A nanobody against an archaeal DUF2118 protein

The nanobody covers a patch of strands and adjoining loops on a DUF2118 domain-containing protein from Archaea. This surface mixes hydrophobic side chains with acidic and basic ones, and leaves some backbone open to hydrogen bonding. All structures and outcomes here come from computation, so they are plausible estimates and not measurements.

Target sequence: MEKLPKLYVETTQEECVKDGKTLAECVVIMGNVEVWLKENEELPDFIDPSRAKFLKREVYDRFYLYVDRTEQKMTADVILVLPDGRTRIYLKKGDELMILPVEGFTKTLIANVGNRVRTGDAFAAVTTRKGEVHYLKPPKTGTVVFIDEITNRPHYLYYILPEE

Starting nanobody: EVQLVESGGGLVKPGGSLRLSCAASGRISSNSSLAWFRQAPGKEREFVSAINWDWSTYYADSVKGRFTISRDNAKNSLYLQMNSLRAEDTAVYYCAATGPGIYSGIAESYYYWGQGTLVTVSS

The predicted pose of the binder on its target:
């Protein structure tokens, strides 16, 4: 089954809540309490909105908007919920990512979002015009958080959260 | 290199208690989740409990209210207090850790594992 991760991006209280009800699907964090609310749900009484952090559901394919590609760093706090529905990846503003291009005559994506890729593992393969196969490996072990498919070169970018 | 070593397993009667410990050698990221999984003979490894870097705790429904997870970052240790034990709790219990910033209820997302400690709940 092919499903996309769910993306939640840090936002203001006003983008998530009006008159005690959510305006969109949101995650509300107060201290170590984390509440997952759908659109038009009441904010629980124990949550003080003025002391809470809000993350709003975003289209996953827009993940790239929250990454500075030049500095290779997150520009906002986000939560990714992987398609298994049981794995969440928490990225903080300033977290460094590896952004690795996939470019060649033909291109094969090996690792998927959520996969761990070790330095000895290929995340993709490309061929030369002569038909030689080259396996692309990360400089550090990490977890794939996003794969950007681009109309211009390079045709794919892997965004990988390094373990170190 | 990170190594995880469980201890505290054993034989206990139904209704009894056990406390499991997991000691880590090497550095586990302070931003990792630590978890207990268990595997009964002939069954798949299943999630028991996790504790995150912010001290948030998670429990499988089958153990909620009976088991308590805790961590001691200074001692690089993880604990599971198991009360009101049942025959169904019989399993090998595994300590595990994720990578930084990752929480998961499934075993595939855990990078580091202990060897396991056997808990048998029997009359």
């Amino acid at each position: 089954m092919e499903k996309l991760p769910k993306l939640y991006v840090e936002t203001t209280q006003e983008e998530c809540v009006k008159d005690g009800k959510t305006l969109a699907e949101c995650v509300v964090i107060m201290g170590n309490v984390e509440v997952w609310l759908k659109e038009n749900e009441e904010l629980p009484d124990f949550i003080d909105p003025s002391r809470a952090k809000f993350l709003k559901r975003e289209v996953y394919d827009r993940f790239y908007l929250y990454v500075d590609r030049t500095e290779q760093k997150m520009t906002a706090d986000v939560i990714l919920v992987l398609p298994d529905g049981r794995t969440r990846i928490y990225l903080k503003k300033g977290d460094e990512l590896m952004i690795l291009p996939v470019e060649g005559f033909t291109k094969t994506l090996i690792a998927n979002v959520g996969n761990r890729v070790r330095t000895g593992d290929a995340f993709a393969a490309v061929t030369t015009r002569k038909g030689e196969v080259h396996y692309l490996k990360p400089p550090k072990t990490g977890t794939v958080v996003f794969i950007d498919e681009i109309t211009n070169r390079p045709h794919y970018l892997y965004y990988i959260l390094p373990e170190e | 290199e990170v190594q995880l070593v469980e201890s505290g397993g054993g034989l206990v009667k139904p209704g009894g208690s056990l406390r499991l410990s997991c000691a880590a050698s090497g550095r586990i990221s302070s931003n990792s989740s630590l978890a207990w999984f268990r595997q009964a003979p002939g069954k798949e490894r299943e999630f028991v409990s996790a504790i995150n870097w912010d001290w948030s705790t998670y429990y499988a429904d089958s153990v909620k209210g009976r088991f308590t997870i805790s961590r001691d970052n200074a001692k690089n240790s993880l604990y599971l207090q198991m009360n009101s034990l049942r025959a169904e709790d019989t399993a090998v219990y595994y300590c595990a850790a994720t990578g930084p910033g990752i929480y998961s209820g499934i075993a595939e997302s855990y990078y580091y594992w202990g060897q396991g400690t056997l808990v048998t709940v029997s009359s």

Numbering runs sequentially along each chain and follows no antibody scheme. At the start, the binder's CDR3 lies along target residues R86 to Y90 and reaches R116, T143 and E163, while CDR2 meets target N32, R88 and Y90. Each mutant is made from the incumbent, the best binder design so far.

What happens when G101F, I102W and G105D enter CDR3 together?

Prediction: The modelled interface deteriorates sharply. In the incumbent, binder G101 and G105 form backbone hydrogen bonds with target Y90 and R86, and binder I102 rests against target I89 and T143. The mutant cannot be placed reliably on the target. Larger side chains may obstruct the close approach of the backbones, but no single mutation can be blamed. The starting design stays.

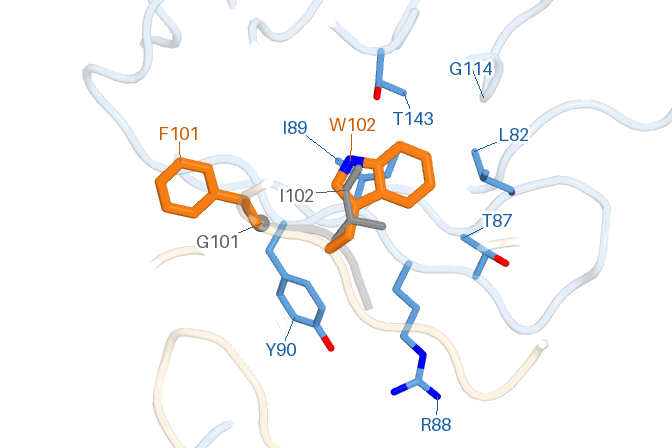
I102W and G101F near target I89, Y90 and T143, with old side chains in gray, new ones in orange and target residues in blue. Throughout, dashed lines are the polar contacts of just the one model drawn; the text follows the consensus of the predictions, so the two can differ.

How does the design respond to N31R in CDR1?

Prediction: The modelled interface improves. Binder N31 has no steady partner, whereas the arginine hydrogen-bonds to the backbone of target Y90, lies against K92 and forms a salt bridge with D95. Its length and positive charge probably let it reach an acidic site that asparagine cannot use. N31R is carried forward.

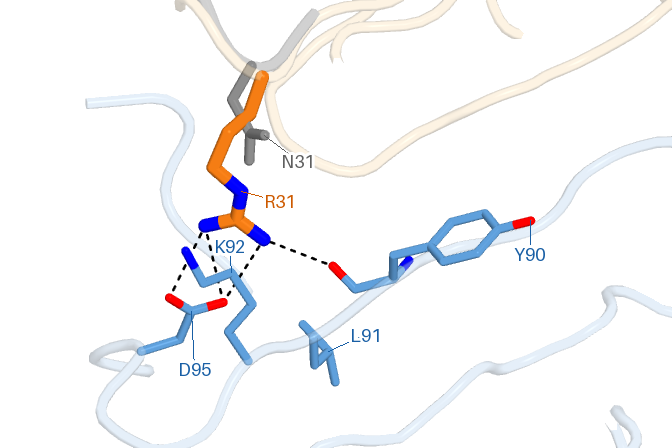
N31R with target Y90, L91, K92 and D95.

What does an arginine do in CDR3, as S104R?

Prediction: A large deterioration of the modelled interface follows, and the mutation is dropped. Binder S104 sits against target T87 and hydrogen-bonds to it, while the mutant has no dependable binding geometry. A small hydroxyl side chain seems suited to this spot, where arginine may be too bulky and may be repelled by target R86 and R88.

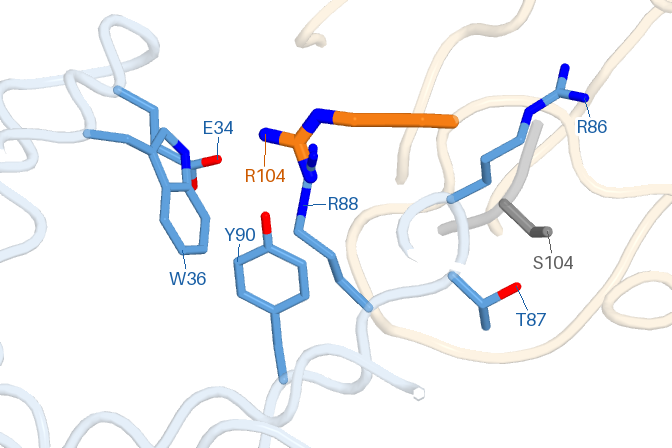
S104R laid onto the earlier design's pose, near target R86, T87 and R88.

How does Y111R, further along CDR3, fare?

Prediction: The modelled interface deteriorates greatly. Binder Y111 lies against target R116 and E163 and hydrogen-bonds to T143. Arginine keeps the packing and adds a salt bridge with target E163, but loses the T143 bond and brings positive charge close to R116. Repulsion and the missing aromatic ring plausibly outweigh the new pairing. Tyrosine stays.

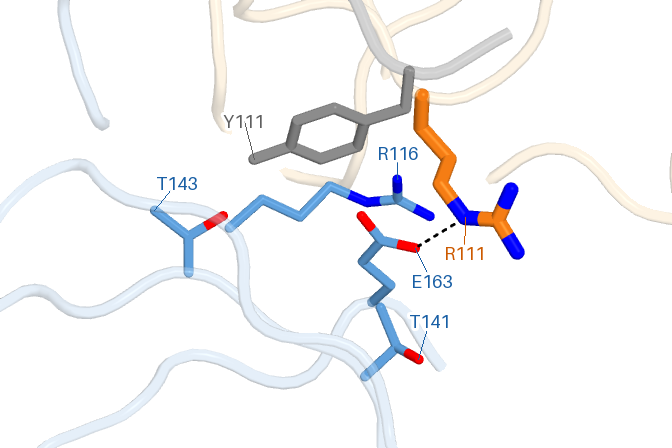
Y111R with target R116, T143 and E163.

What comes of combining G101V, I106P and Y111E in CDR3?

Prediction: This mutant's modelled interface deteriorates severely, so the incumbent stands. The original residues supply, in order, a backbone bond to target Y90, packing against target D84 and R86, and contacts with target R116, T143 and E163. No trustworthy arrangement emerges for the mutant. A distorted loop or the lost ring could be responsible, but the effects cannot be separated.

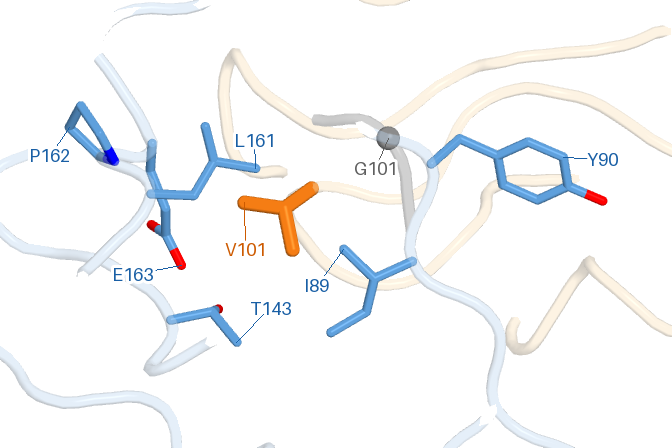
G101V near target I89, Y90 and L161.

What if the CDR3 mutation G101N is made alone?

Prediction: The modelled interface deteriorates. Asparagine preserves glycine's backbone bond with target Y90, adds hydrogen bonds to that residue's backbone and to target D95, and touches target Y90 and L161. Elsewhere, however, binder R31 loses its bond to target Y90, binder Y58 its bond to target R88, and binder I102 its contact with target I89. Making room for a side chain apparently displaces other residues, and glycine is retained.

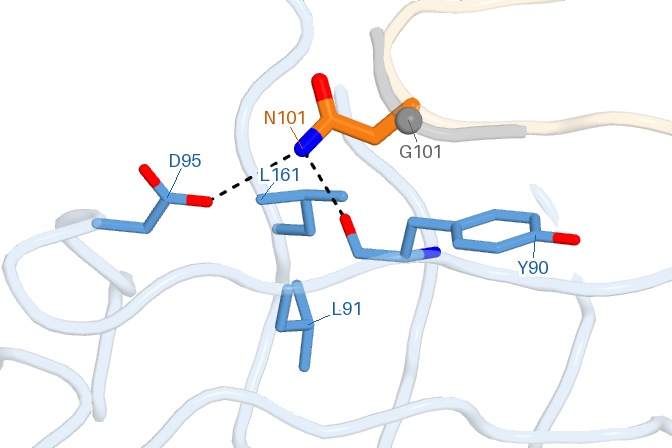
G101N with target Y90, L91, D95 and L161.

What is the effect of G105P in the middle of CDR3?

Prediction: The result is an improvement in the modelled interface. Binder G105 hydrogen-bonds through its backbone to target R86, and proline gives up that bonding to rest against the same residue. The ring may repay the loss by adding contact surface and holding the loop in a suitable shape. G105P joins N31R in the incumbent.

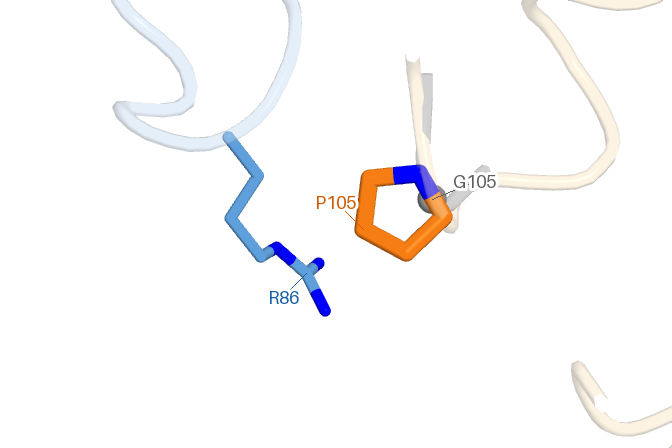
G105P beside target R86.

Does shortening the next CDR3 residue, with I106V, make a difference?

Prediction: The modelled interface holds about level. Binder I106 touches target D84 and R86, while valine, a carbon smaller, reaches only R86. The contact with target D84 appears to contribute little. With no clear gain, the incumbent keeps isoleucine.

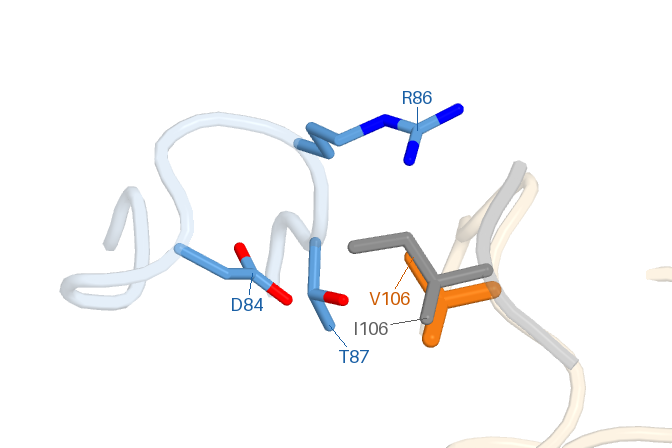
I106V with target D84, R86 and T87.

How does an acidic side chain in CDR3, Y111D, compare with tyrosine?

Prediction: The modelled interface deteriorates steeply, and the mutant is set aside. Aspartate contacts target R116 and forms a salt bridge with it, but lacks tyrosine's contacts with T143 and E163. Binder Y58 gains a bond to target Y90 and binder P100 meets target T143 and L161, while binder R31 loses its hold on target Y90 and K92. Since either charge fares poorly at position 111, a broad ring probably matters more than a salt bridge.

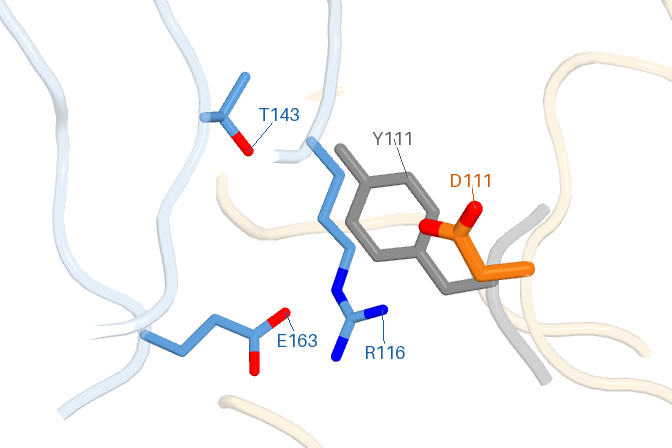
Y111D with target R116, T143 and E163.

What follows from P100G, early in CDR3?

Prediction: Here the modelled interface deteriorates. Binder P100 presses against target E163, whereas glycine only grazes target L161 and E163. Removing the ring takes away packing and probably loosens the loop beside its backbone pairing with the target. Proline remains.

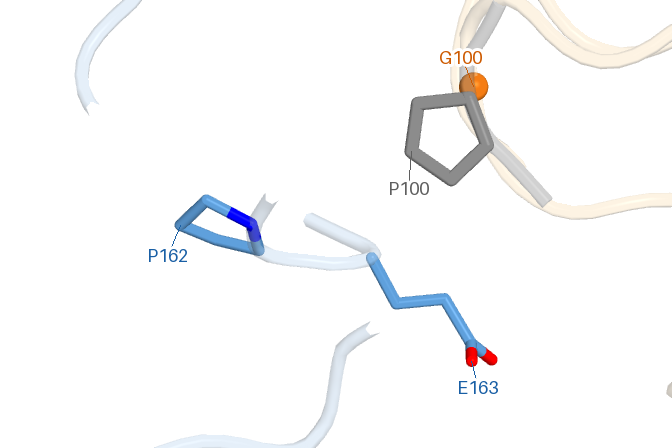
P100G near target P162 and E163.

What happens when D54R and W55G in CDR2 accompany Y111W in CDR3?

Prediction: Together they improve the modelled interface, and all three are carried forward. Binder D54 only brushes target N32, but arginine lies against target I29 and forms a salt bridge with E34. Binder position 55 hardly meets target N32 before or after. Binder W111 keeps the packing against target R116 and E163 without tyrosine's bond to T143. Packing is lost between binder R31 and target K92, and between binder Y103 and target R88. The new salt bridge and the larger ring are plausible contributors, though neither is tested alone.

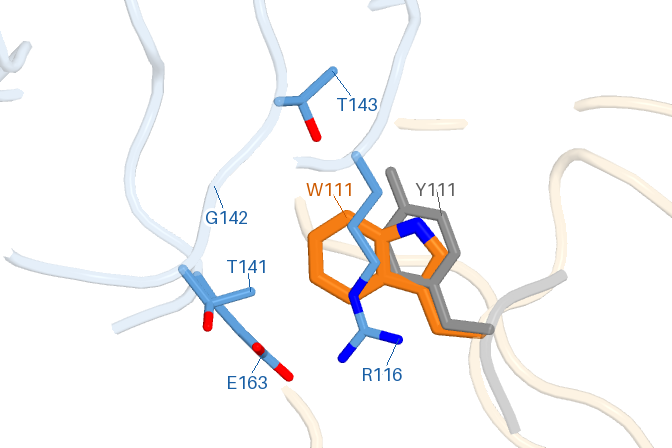
Y111W with target R116, T143 and E163.

How does the CDR3 mutation I106V behave in this new incumbent?

Prediction: The modelled interface is essentially as good as before. Binder I106 now rests against target D84, and valine contacts target R86 instead. The two similar side chains seem to offer packing of comparable value, and isoleucine stays.

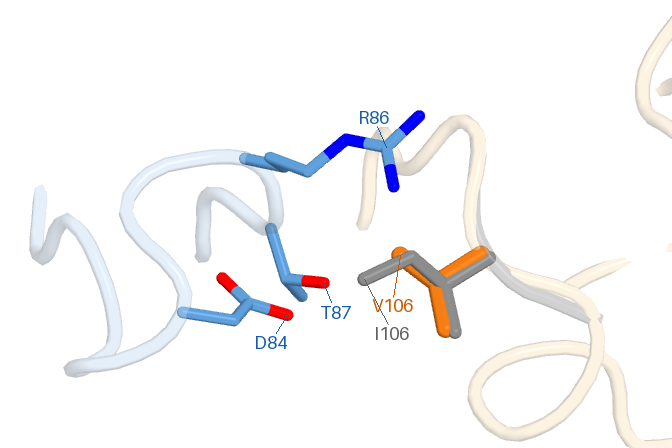
I106V beside target D84, R86 and T87.

What does another glycine-to-proline mutation in CDR3, G101P, bring?

Prediction: It brings a large deterioration in the modelled interface. The backbone bond with target Y90 survives, proline touches target L161, and binder Y103 regains its packing against target R88. However, binder P100 and Y112 lose their packing and hydrogen bond, respectively, with target E163. As with asparagine, local gains come with losses elsewhere, suggesting that the loop needs glycine's small size or flexibility here. The incumbent is unchanged.

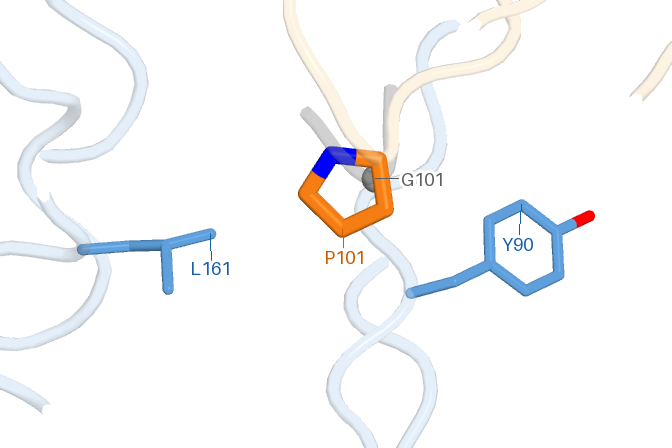
G101P with target Y90 and L161.

How do Y103I, S104E and S109G act together in CDR3?

Prediction: The modelled interface deteriorates heavily, and none of them is kept. In the incumbent, binder Y103 pairs with the backbone of target R88, binder S104 bonds to target T87, and binder S109 only skims that threonine. The mutant finds no convincing position on the target. Losing the small serine at 104 would be consistent with S104R, but the other mutations may also matter.

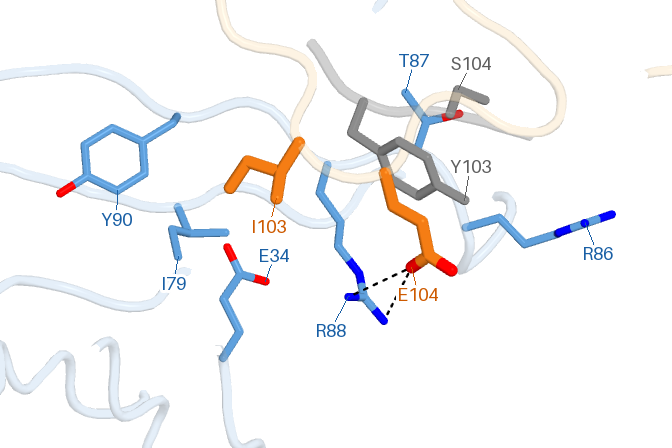
Y103I and S104E near target R86, T87 and R88.

What results from R54D in CDR2 with Y103P and W111E in CDR3?

Prediction: The modelled interface deteriorates drastically, leaving the incumbent in place. The mutant's placement is too uncertain to read contacts from, so any explanation rests on the old ones. Aspartate replaces the salt-bridge partner of target E34 with a like charge, proline may disrupt backbone pairing with target R88, and glutamate removes the ring lying against target R116 and E163. Their separate shares are unknown.

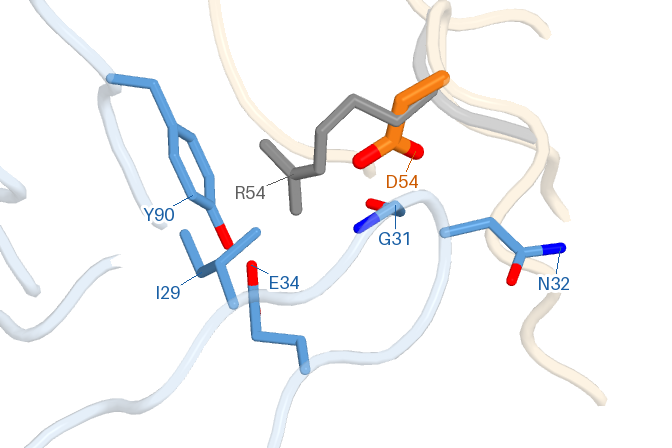
R54D laid onto the earlier design's pose, near target I29, N32 and E34.

The best design overall carries N31R, D54R, W55G, G105P and Y111W. Its modelled interface is greatly improved over the start and is predicted with confidence.

Final nanobody: EVQLVESGGGLVKPGGSLRLSCAASGRISSRSSLAWFRQAPGKEREFVSAINWRGSTYYADSVKGRFTISRDNAKNSLYLQMNSLRAEDTAVYYCAATGPGIYSPIAESYWYWGQGTLVTVSS

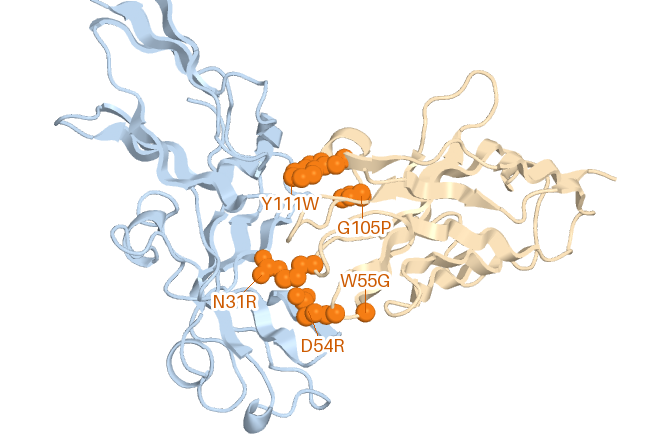
The whole final complex, with the target in pale blue, the binder in pale orange and side chains that differ from the start as orange spheres.

Against this target, the predictions favor a CDR3 whose backbone pairs with target Y90 and R88 through binder positions 101 and 103. They prefer glycine at 101, a small hydrogen-bonding serine at 104 facing target T87, and prolines at 100 and 105 against target E163 and R86. Binder position 106 accepts isoleucine or valine. Position 111 does best with an aromatic ring against target R116 and E163, both of which also hydrogen-bond to binder Y112.

Around that core, the predictions favor arginine at binder position 31 to reach target D95 and, on the evidence of combined mutations only, at 54 to reach target E34. Binder W53 rests against target Y90 and binder S56 bonds to the backbone of target N32, though neither is varied. The changes to avoid are a side chain at 101, a long charged residue at 104, glycine at 100 and a charge of either sign at 111. A new contact is worth having only if the rest of the modelled interface does not pay more for it.